# Antibody variants against ribosomal protein uS17

The target was the bacterial small ribosomal subunit protein uS17.

Target sequence: MERGRRKVRVGRVVSNKMDKTIVVSVEDFVRHPLYNKPVKRTKKFKAHDENNVCSIGDRVRIMETRPLSKDKRFRLVDVIEKVK

Starting Fv, numbered sequentially along each chain: VH: QVQLVQSGAEVKKPGSSVKVSCKASGGTSKFVRYSWVRQAPGQGLEYLGYISSYVGFINYNEKFKGRVTITADKSTSTAYMELSSLRSEDTAVYYCARTDTWYTPNGEQKEVWGQGTMVTVSS VL: DVVMTQSPLSLPVTLGQPASISCRSSQSLVDQKGDTTLNWFQQRPGQSPRRLIYKASNRASGVPDRFSGSGSGTDFTLKISRVEAEDVGVYYCMQDLGLPETFGQGTKLEIK

Computed backbone of the complex, before any changes:
């Protein structure tokens, strides 16, 4: 079966308090079942940041990986906008 | 403004390894991606993998996983690609490309390519 | 892997005439933000590849406006409104939605 289908997300770092772990807020648009129009939906994902390169507010690309811990299923791929 | 200079052509025997370097100069961004692409004589482009230099993320084309190793040395602004267990079909020009992961206001990521390194694998 | 299929593979064109190259992907290239992750590259004889088009329709810096890209989903087109001698080379479409990044087979553009 196709194993190379890894999900990639772009979002903003909202937490970097844990060593080698960032929390990334990702916005998506879904069709609202009652209003029949797109609405913004925000999800947060824990991602591995091996070198602790991220700051809160950075825009980053993260990729789905095998679970690294109970809630950590993503890994940092790129920093695409650095706040500071 | 950024320039990439790759190491010189190499002739290798089957079963050996080659390590190609790609040195960047003139760039100011730390958040960059070094990609490696090869082209066999008379053929198309084939992706090998990349490294996100400062981040440390590495991706390999599964076709080459186990034979290709991509690294970067941040202190010298140099990326490396090593291909082991060489075969005659690995004869190709090997290119590196450096892409800023930051977007310009127009939504573009600036990119520059090295001149290519010919690797010839022959008995 | 996402398979990229180009057509035609060889394209002889008279100077000053338009040229059109097609590319089809084995799956949609639209990402979570709605951007289309399709790129076009040019490789002139003896030179390294150069990105012409990103996100299906945006010209990279320094690319002449006679180059345009269009399409979405799985079907894409690169057009050259009036072919010039410097346009000789091989053109590749490439997707960077999924890893690994993959290229089409290439289309060799020649002046007849």
């Amino acid at each position: 079966m196709e194993r190379g289908r890894r999900k990639v997300r772009v979002g903003r770092v909202v937490s970097n308090k844990m060593d080698k772990t960032i929390v990334v807020s990702v916005e998506d648009f879904v069709r609202h079942p009652l209003y029949n129009k797109p609405v913004k939906r925000t999800k947060k994902f824990k991602a591995h940041d091996e070198n602790n390169v991220c700051s809160i507010g950075d825009r980053v690309r993260i990729m789905e990986t095998r679970p690294l811990s109970k809630d950590k299923r993503f890994r940092l791929v790129d920093v695409i906008e650095k706040v500071k | 403004q950024v320039q990439l200079v790759q190491s010189g052509a190499e002739v290798k025997k089957p079963g050996s390894s080659v390590k190609v370097s790609c040195k960047a100069s003139g760039g100011t961004s730390k958040f960059v991606r070094y990609s490696w692409v090869r082209q066999a004589p008379g053929q198309g482009l084939e992706y090998l993998g990349y490294i996100s230099s400062y981040v440390g993320f590495i991706n390999y084309n599964e076709k080459f996983k186990g034979r290709v190793t991509i690294t970067a040395d941040k202190s010298t602004s140099t990326a490396y690609m090593e291909l082991s267990s060489l075969r005659s079909e690995d004869t190709a020009v090997y290119y590196c490309a450096r892409t800023d992961t930051w977007y310009t206001p127009n939504g573009e990521q600036k990119e520059v390519w090295g001149q290519g390194t010919m690797v010839t694998v022959s008995s | 892997d996402v398979v990229m299929t180009q057509s035609p593979l060889s394209l002889p064109v008279t100077l000053g005439q338009p040229a059109s190259i097609s590319c089809r992907s084995s799956q949609s290239l639209v990402d979570q933000k709605g951007d289309t992750t399709l790129n076009w590259f040019q490789q002139r004889p003896g030179q390294s590849p150069r990105r012409l088009i990103y996100k299906a329709s945006n010209r990279a810096s320094g690319v002449p406006d006679r180059f345009s890209g269009s399409g979405s989903g799985t079907d894409f087109t690169l057009k050259i409104s009036r072919v010039e001698a410097e346009d000789v080379g091989v053109y590749y479409c490439m997707q960077d939605l999924g890893l690994p990044e993959t290229f089409g087979q290439g289309t060799k553009l020649e002046i007849k």

All structures and effects described here came from computation, and none was measured in an experiment.

## Light-chain CDR1 and the heavy-chain loops

The first variant, light-chain Q32S+K33F+G98E, gave a predicted gain and became the incumbent. In CDR1, K33 had sat close to the like-charged target R59, whereas F33 lay against target V10, G11 and R59. S32 kept the hydrogen bond to the target V10 backbone, and E98, in CDR3, found no steady partner. Trading repulsion for packing probably helped, though the edits were not separated and several heavy-chain hydrogen bonds also rearranged.

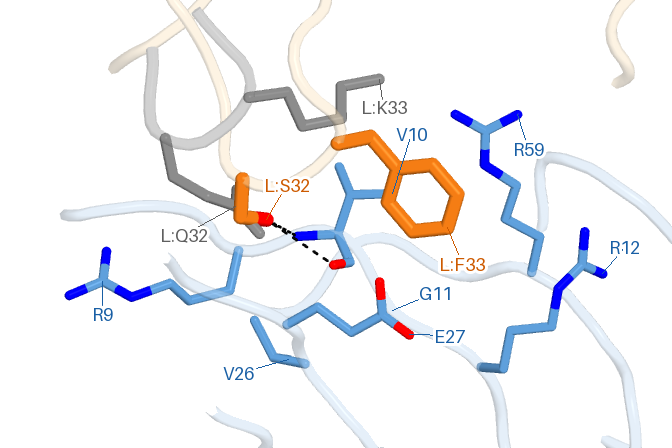
Light-chain Q32S+K33F, with old side chains gray, new ones orange and target residues, including V10, G11 and R59, blue. In every panel, a dashed line is a polar contact in that particular model; the text goes by what most predictions agree on, which may be fewer bonds.

Heavy-chain R33Y+G56D brought a large predicted loss. R33, in CDR1, had formed a salt bridge with target D78 despite lying near target R61, and the backbone of G56, in CDR2, had hydrogen-bonded to target R75. The variant could not be placed reliably, so losing the salt bridge was only a plausible cause.

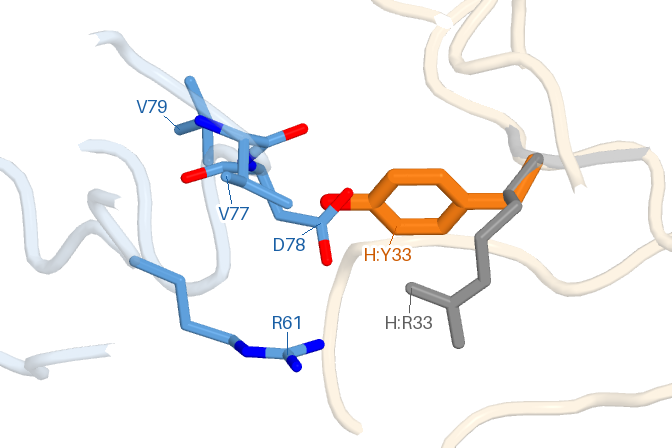
Heavy-chain R33Y laid onto the incumbent's pose, near target R61 and D78.

With heavy-chain W102V + light-chain F33V, predicted affinity increased greatly, and both edits were carried forward. The CDR3 tryptophan had rested on target K82, while valine only grazed target V79 through K82. Light-chain V33 retained just the contact with target V10, and light-chain L99 gained a backbone hydrogen bond with target R6. Reduced packing hardly explained the gain; perhaps tryptophan had been too bulky for the loop to settle.

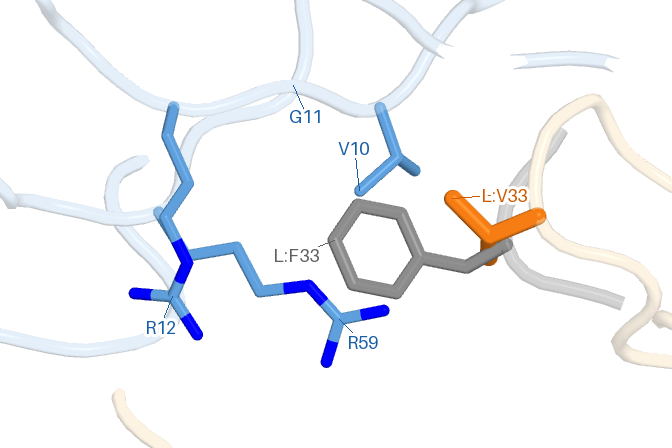
Light-chain F33V beside target V10, G11, R12 and R59.

## Around target V53 and the strand at V10

Predicted binding was much reduced by heavy-chain F31W+V55W. In CDR1, F31 had spanned target V53, V79 and K82, but W31 reached only V53. In CDR2, V55 had sat on target L76, whereas W55 spread over V53 and L76 through V79. The antibody adopted a different pose, suggesting that the original one had no room for both tryptophans.

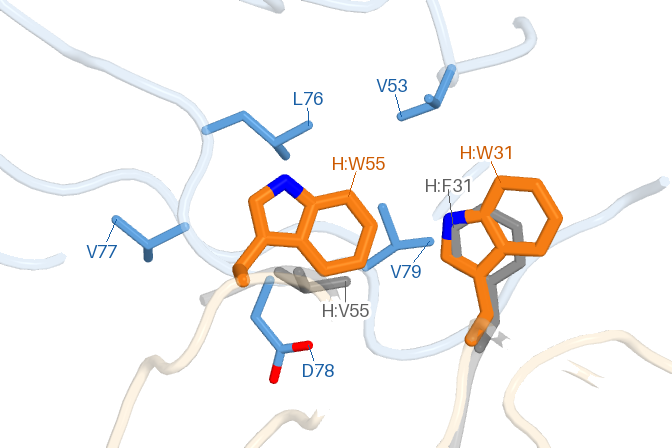
Heavy-chain F31W+V55W near target V53 and L76 through V79, with the old binder laid onto the new pose.

Heavy-chain G56D + light-chain S32R was expected to hurt badly. D56 only brushed target E50, N51 and R75. R32 gave up serine's hydrogen bond to the target V10 backbone and formed a salt bridge with target D28, but also pressed against the positive target R9. The pose shifted and light-chain V33 left target V10, so the new salt bridge apparently could not offset the disruption.

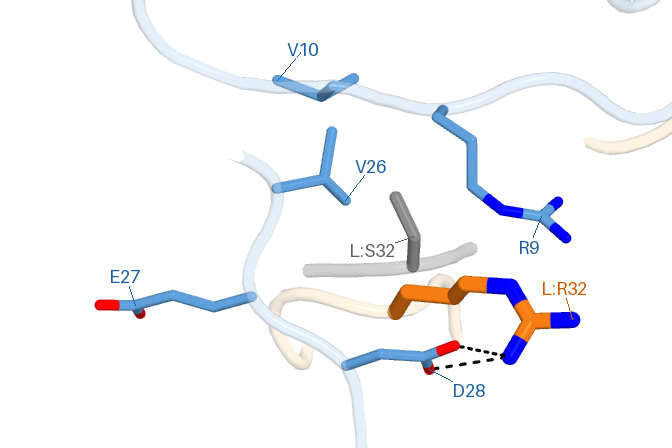
Light-chain S32R among target R9, V10 and D28.

Predicted affinity was far lower for heavy-chain V55H + light-chain L99Q. V55 had packed against target L76, and L99, in CDR3, had shared a backbone hydrogen bond with target R6. No dependable pose emerged. Making two hydrophobic side chains polar may have been costly, but the blame could not be divided.

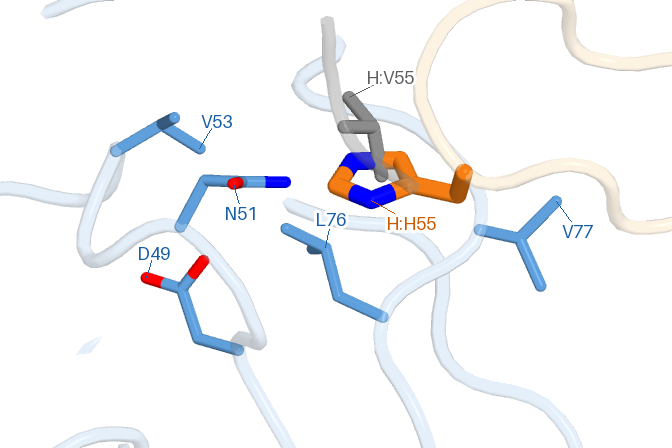
Heavy-chain V55H near target N51, V53 and L76.

Combining heavy-chain F31V+Y54Q with light-chain V33E produced a large predicted loss. V31 held only target V79, and Q54, in CDR2, kept its backbone hydrogen bond to target N51, so neither covered target V53 any longer. E33 exchanged target V10 for a salt bridge with target R12. The pose shifted, breaking the backbone bond between heavy-chain Y103 and target I80. Stripping the aromatic rings from V53 likely contributed.

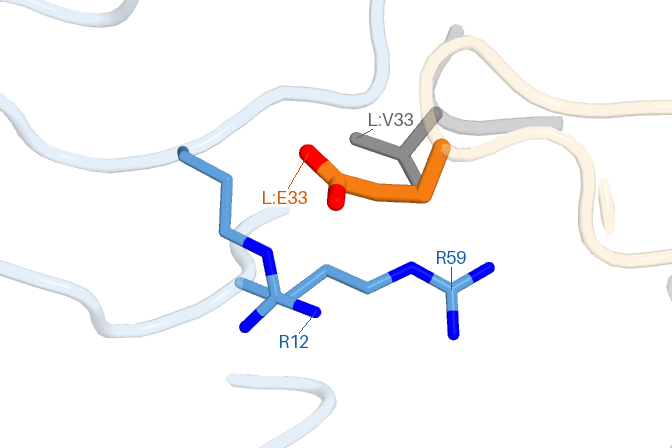
Light-chain V33E near target R12 and R59, with the old binder laid onto the new pose.

## Heavy-chain CDR2 and the CDR3 loops

Heavy-chain Y50V+I58T+T101R sharply decreased predicted affinity. Y50 and I58, in CDR2, had made only glancing contact with target V77 and M1, respectively. T101, in CDR3, had nestled against target D78 and hydrogen-bonded to the V79 backbone. Arginine might seem a good partner for D78, yet it may have been too long for this spot. Without a trustworthy pose, that remained conjecture.

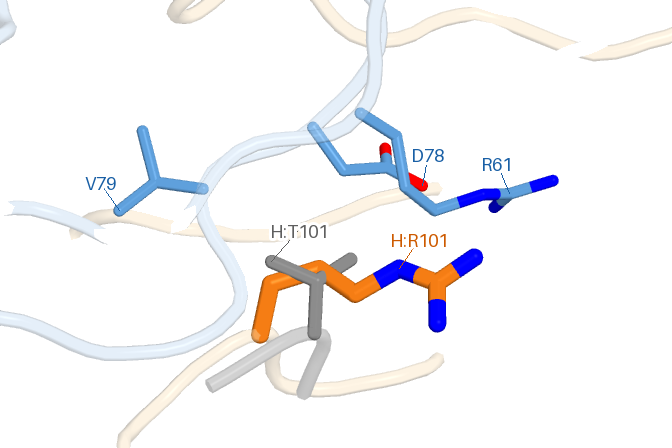
Heavy-chain T101R laid onto the incumbent's pose, beside target R61, D78 and V79.

For heavy-chain Y54G+D100P + light-chain L99F, predicted binding was reduced. Glycine preserved the backbone bond to target N51 but had no ring to lay on target V53. Heavy-chain position 100 made no steady contact either way, though proline may have reshaped CDR3, since nearby Y103 stopped packing against target I80. Light-chain F99 lost the backbone bond with target R6.

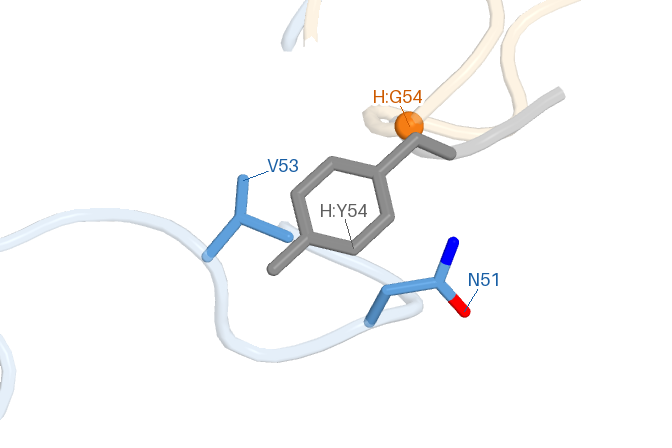
Heavy-chain Y54G beside target N51 and V53.

A large predicted loss followed heavy-chain N59R + light-chain L99D. N59, in CDR2, had lacked a steady partner, while L99 had bonded to target R6 through its backbone. The variant's placement was too uncertain for contacts to explain the result. An acid near the target's arginine-rich N-terminus was evidently no guarantee of a favorable pairing.

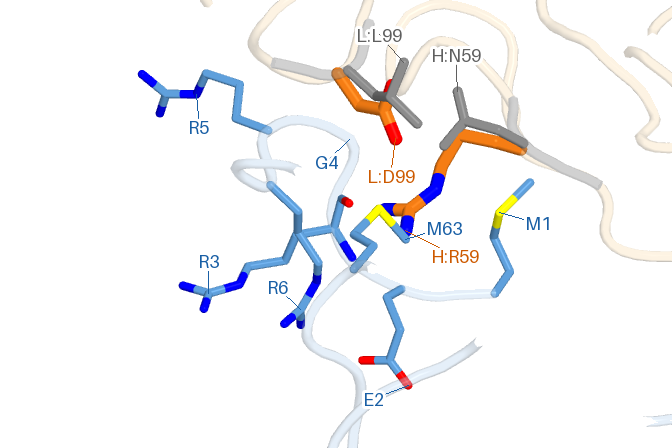
Heavy-chain N59R + light-chain L99D laid onto the incumbent's pose, near target M1 through R6 and M63.

Heavy-chain Y50G+S52L+T101P left predicted affinity much lower. In CDR2, G50 lost a faint contact with target V77, and L52 leaned on target D78, which serine had only skimmed. P101, lacking both a hydroxyl and an amide hydrogen, lost the bond to the target V79 backbone and moved to E81 and K82. Heavy-chain Y103 let go of target I80 as the pose shifted, suggesting that CDR3 had slipped along the strand.

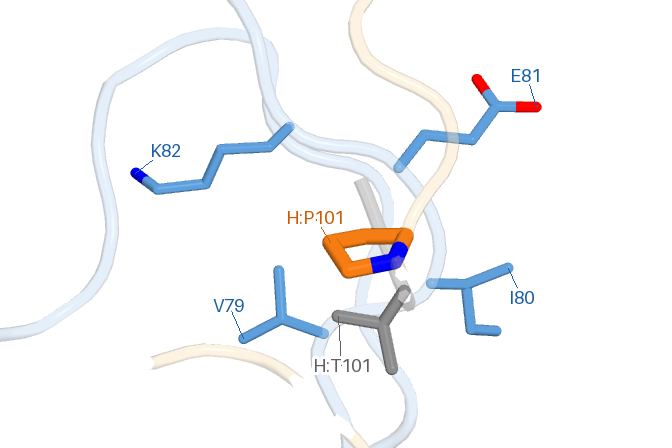
Heavy-chain T101P along target V79 through K82, with the old binder laid onto the new pose.

## The light-chain loops and heavy-chain CDR2

Predicted binding was essentially unchanged by light-chain D31I+L97Y, and the incumbent stayed. Both positions had been marginal contacts. Now I31, in CDR1, packed against target V10, and Y97, in CDR3, lay on target K7 and made a backbone hydrogen bond with V8. However, light-chain S32 and V33 both lost their hold on target V10, so gains and losses seemed to cancel.

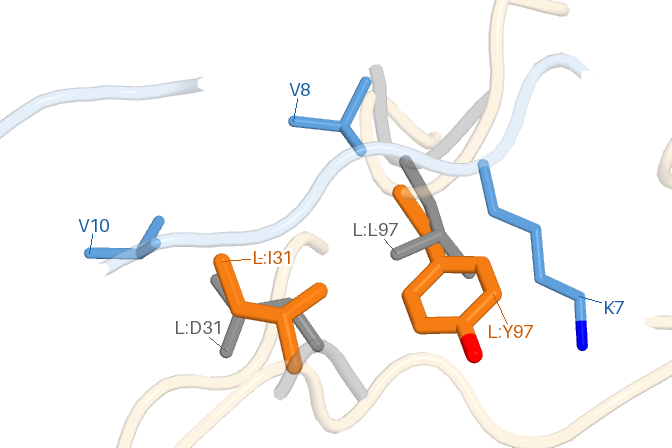
Light-chain D31I+L97Y beside target K7, V8 and V10.

Heavy-chain V55S + light-chain E98Y left predicted affinity about level and was not kept. S55 still touched target L76 and added a hydrogen bond to the V77 backbone, so a small polar residue appeared tolerable there. E98 had by now lain against target R6 and K7, and Y98 kept only K7. Heavy-chain Y54 picked up target D78 and V79, while heavy-chain F31 came off target V53.

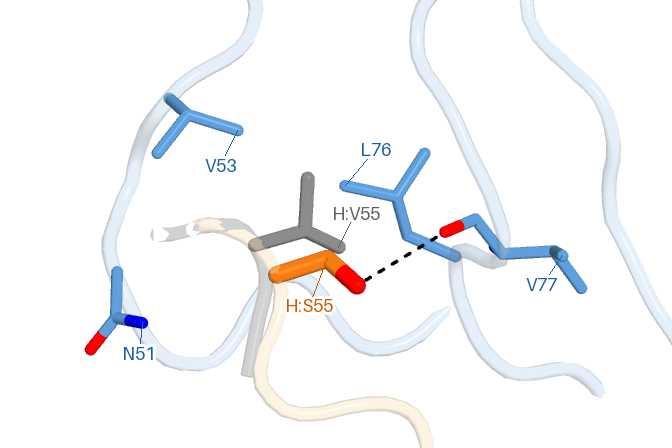
Heavy-chain V55S near target L76 and V77.

Light-chain S32R+L99V greatly reduced predicted binding. Arginine again forfeited the bond to the target V10 backbone and lay against target R9, while V99 lost the backbone bond with target R6. Both variants carrying R32 had shifted pose and fared poorly with different companion edits, which pointed to the arginine without isolating it.

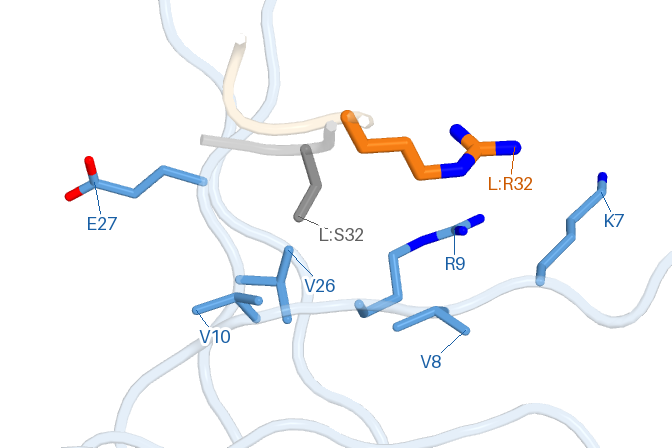
Light-chain S32R next to target R9 and V10.

Predicted affinity decreased steeply with heavy-chain Y50D+G56D. D50 lost tyrosine's slight touch on target V77, and D56 pressed against the likewise negative target E50. The backbone bond from light-chain L99 to target R6 also disappeared. Every variant containing G56D had done badly, consistent with charge repulsion or a need for glycine's flexibility, although that edit never came alone.

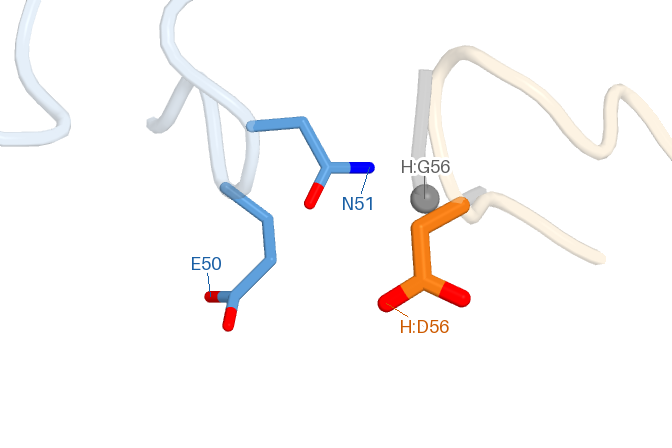
Heavy-chain G56D beside target E50 and N51.

Heavy-chain S53P + light-chain V33F improved predicted binding and became the incumbent. Like serine, P53 scarcely touched target N51, but it may have stiffened CDR2, where G56 regained its backbone bond to target R75. The restored F33 covered target V10, G11, R12 and R59. In the same loop, D31 settled on target V10 and D35 formed a salt bridge with target R59, although light-chain L99 lost its bond with target R6. In hindsight, the earlier large gain probably owed more to heavy-chain W102V than to light-chain F33V.

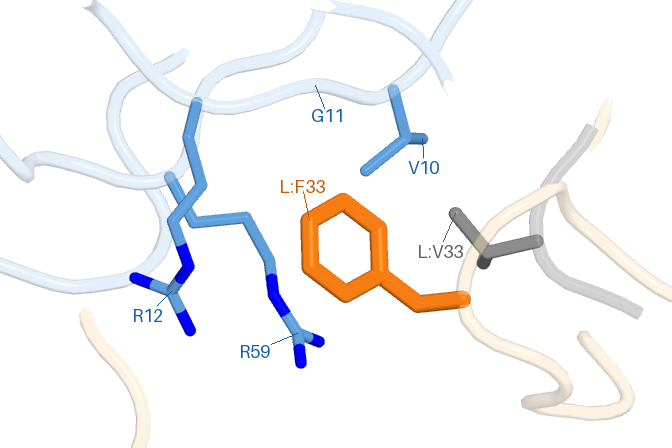
Light-chain V33F with target V10, G11, R12 and R59.

## Heavy-chain CDR3 and the target's C-terminus

Heavy-chain V102F+Y103V + light-chain F33Y was expected to hurt. F102 packed against target V79, I80 and K82, which valine had only skirted. V103 kept the backbone bond with target I80, but its packing moved to E81. Light-chain Y33 made just faint contact with target V10 and R59, and the salt bridge from light-chain D35 to R59 vanished. Extra packing at heavy-chain 102 apparently did not make up for a looser light chain.

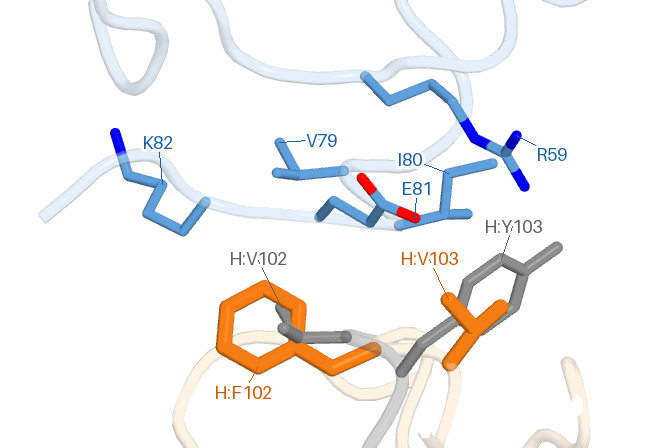
Heavy-chain V102F+Y103V near target R59 and V79 through K82.

Heavy-chain S52A+V102Y gave a predicted loss. A52 remained at the fringe of target V77 and no longer grazed D78, while Y102 lay on target V79, I80 and K82. Light-chain D31, D96 and E98 lost, respectively, packing on target V10, a backbone bond to target R61 and a salt bridge with target K7. A ring at heavy-chain 102 again coincided with lost light-chain contacts, as though its bulk held that chain away.

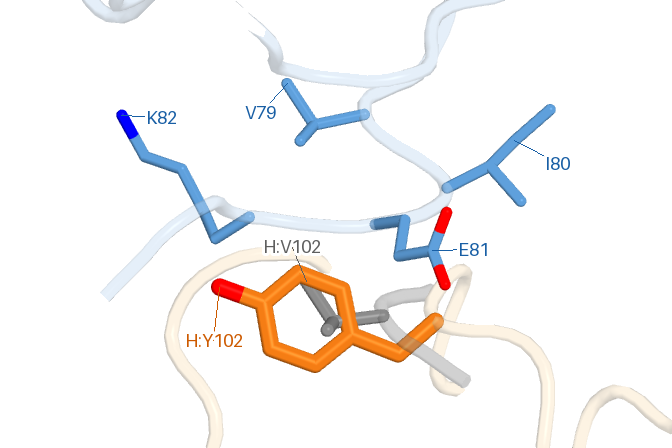
Heavy-chain V102Y beside target V79 through K82.

## The whole interface

The best design carried heavy-chain S53P+W102V and light-chain Q32S+K33F+G98E. Its predicted affinity was far higher than that of the start, and its interface was modelled with confidence.

Final sequence: VH: QVQLVQSGAEVKKPGSSVKVSCKASGGTSKFVRYSWVRQAPGQGLEYLGYISPYVGFINYNEKFKGRVTITADKSTSTAYMELSSLRSEDTAVYYCARTDTVYTPNGEQKEVWGQGTMVTVSS VL: DVVMTQSPLSLPVTLGQPASISCRSSQSLVDSFGDTTLNWFQQRPGQSPRRLIYKASNRASGVPDRFSGSGSGTDFTLKISRVEAEDVGVYYCMQDLELPETFGQGTKLEIK

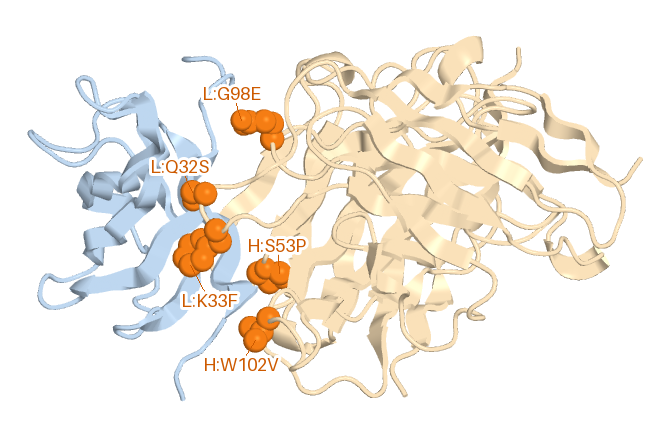
The final complex, with the target pale blue, the binder pale orange and side chains that differ from the start as orange spheres.

The predictions favored a binder that held two parts of the target at once. The heavy chain followed target R75 through K82, with a positive R33 pairing with target D78 and a compact, hydrogen-bonding T101 at the V79 backbone. Heavy-chain aromatics covered the hydrophobic surfaces: F31 and Y54 on target V53, F57 on target M63 and V77, and Y103 on target I80. Small residues seemed preferable between them, namely valine or serine at heavy-chain 55, glycine at 56 and valine at 102, with proline accepted at 53.

The light chain held the area around target V10 and R59. There the models favored serine at 32 for bonding to the target backbone, phenylalanine at 33 for packing, and leucine at 99 against target V8 and M63. Acidic light-chain D35 and E98 paired with target R59 and K7.

The predictions argued against positive charge at light-chain 32 or 33, aspartate at heavy-chain 56, rings at heavy-chain 55 or 102, and arginine or proline at heavy-chain 101. Because edits always came in groups, each preference remained an inference. Added local contacts tended not to improve predicted binding when contacts elsewhere were given up.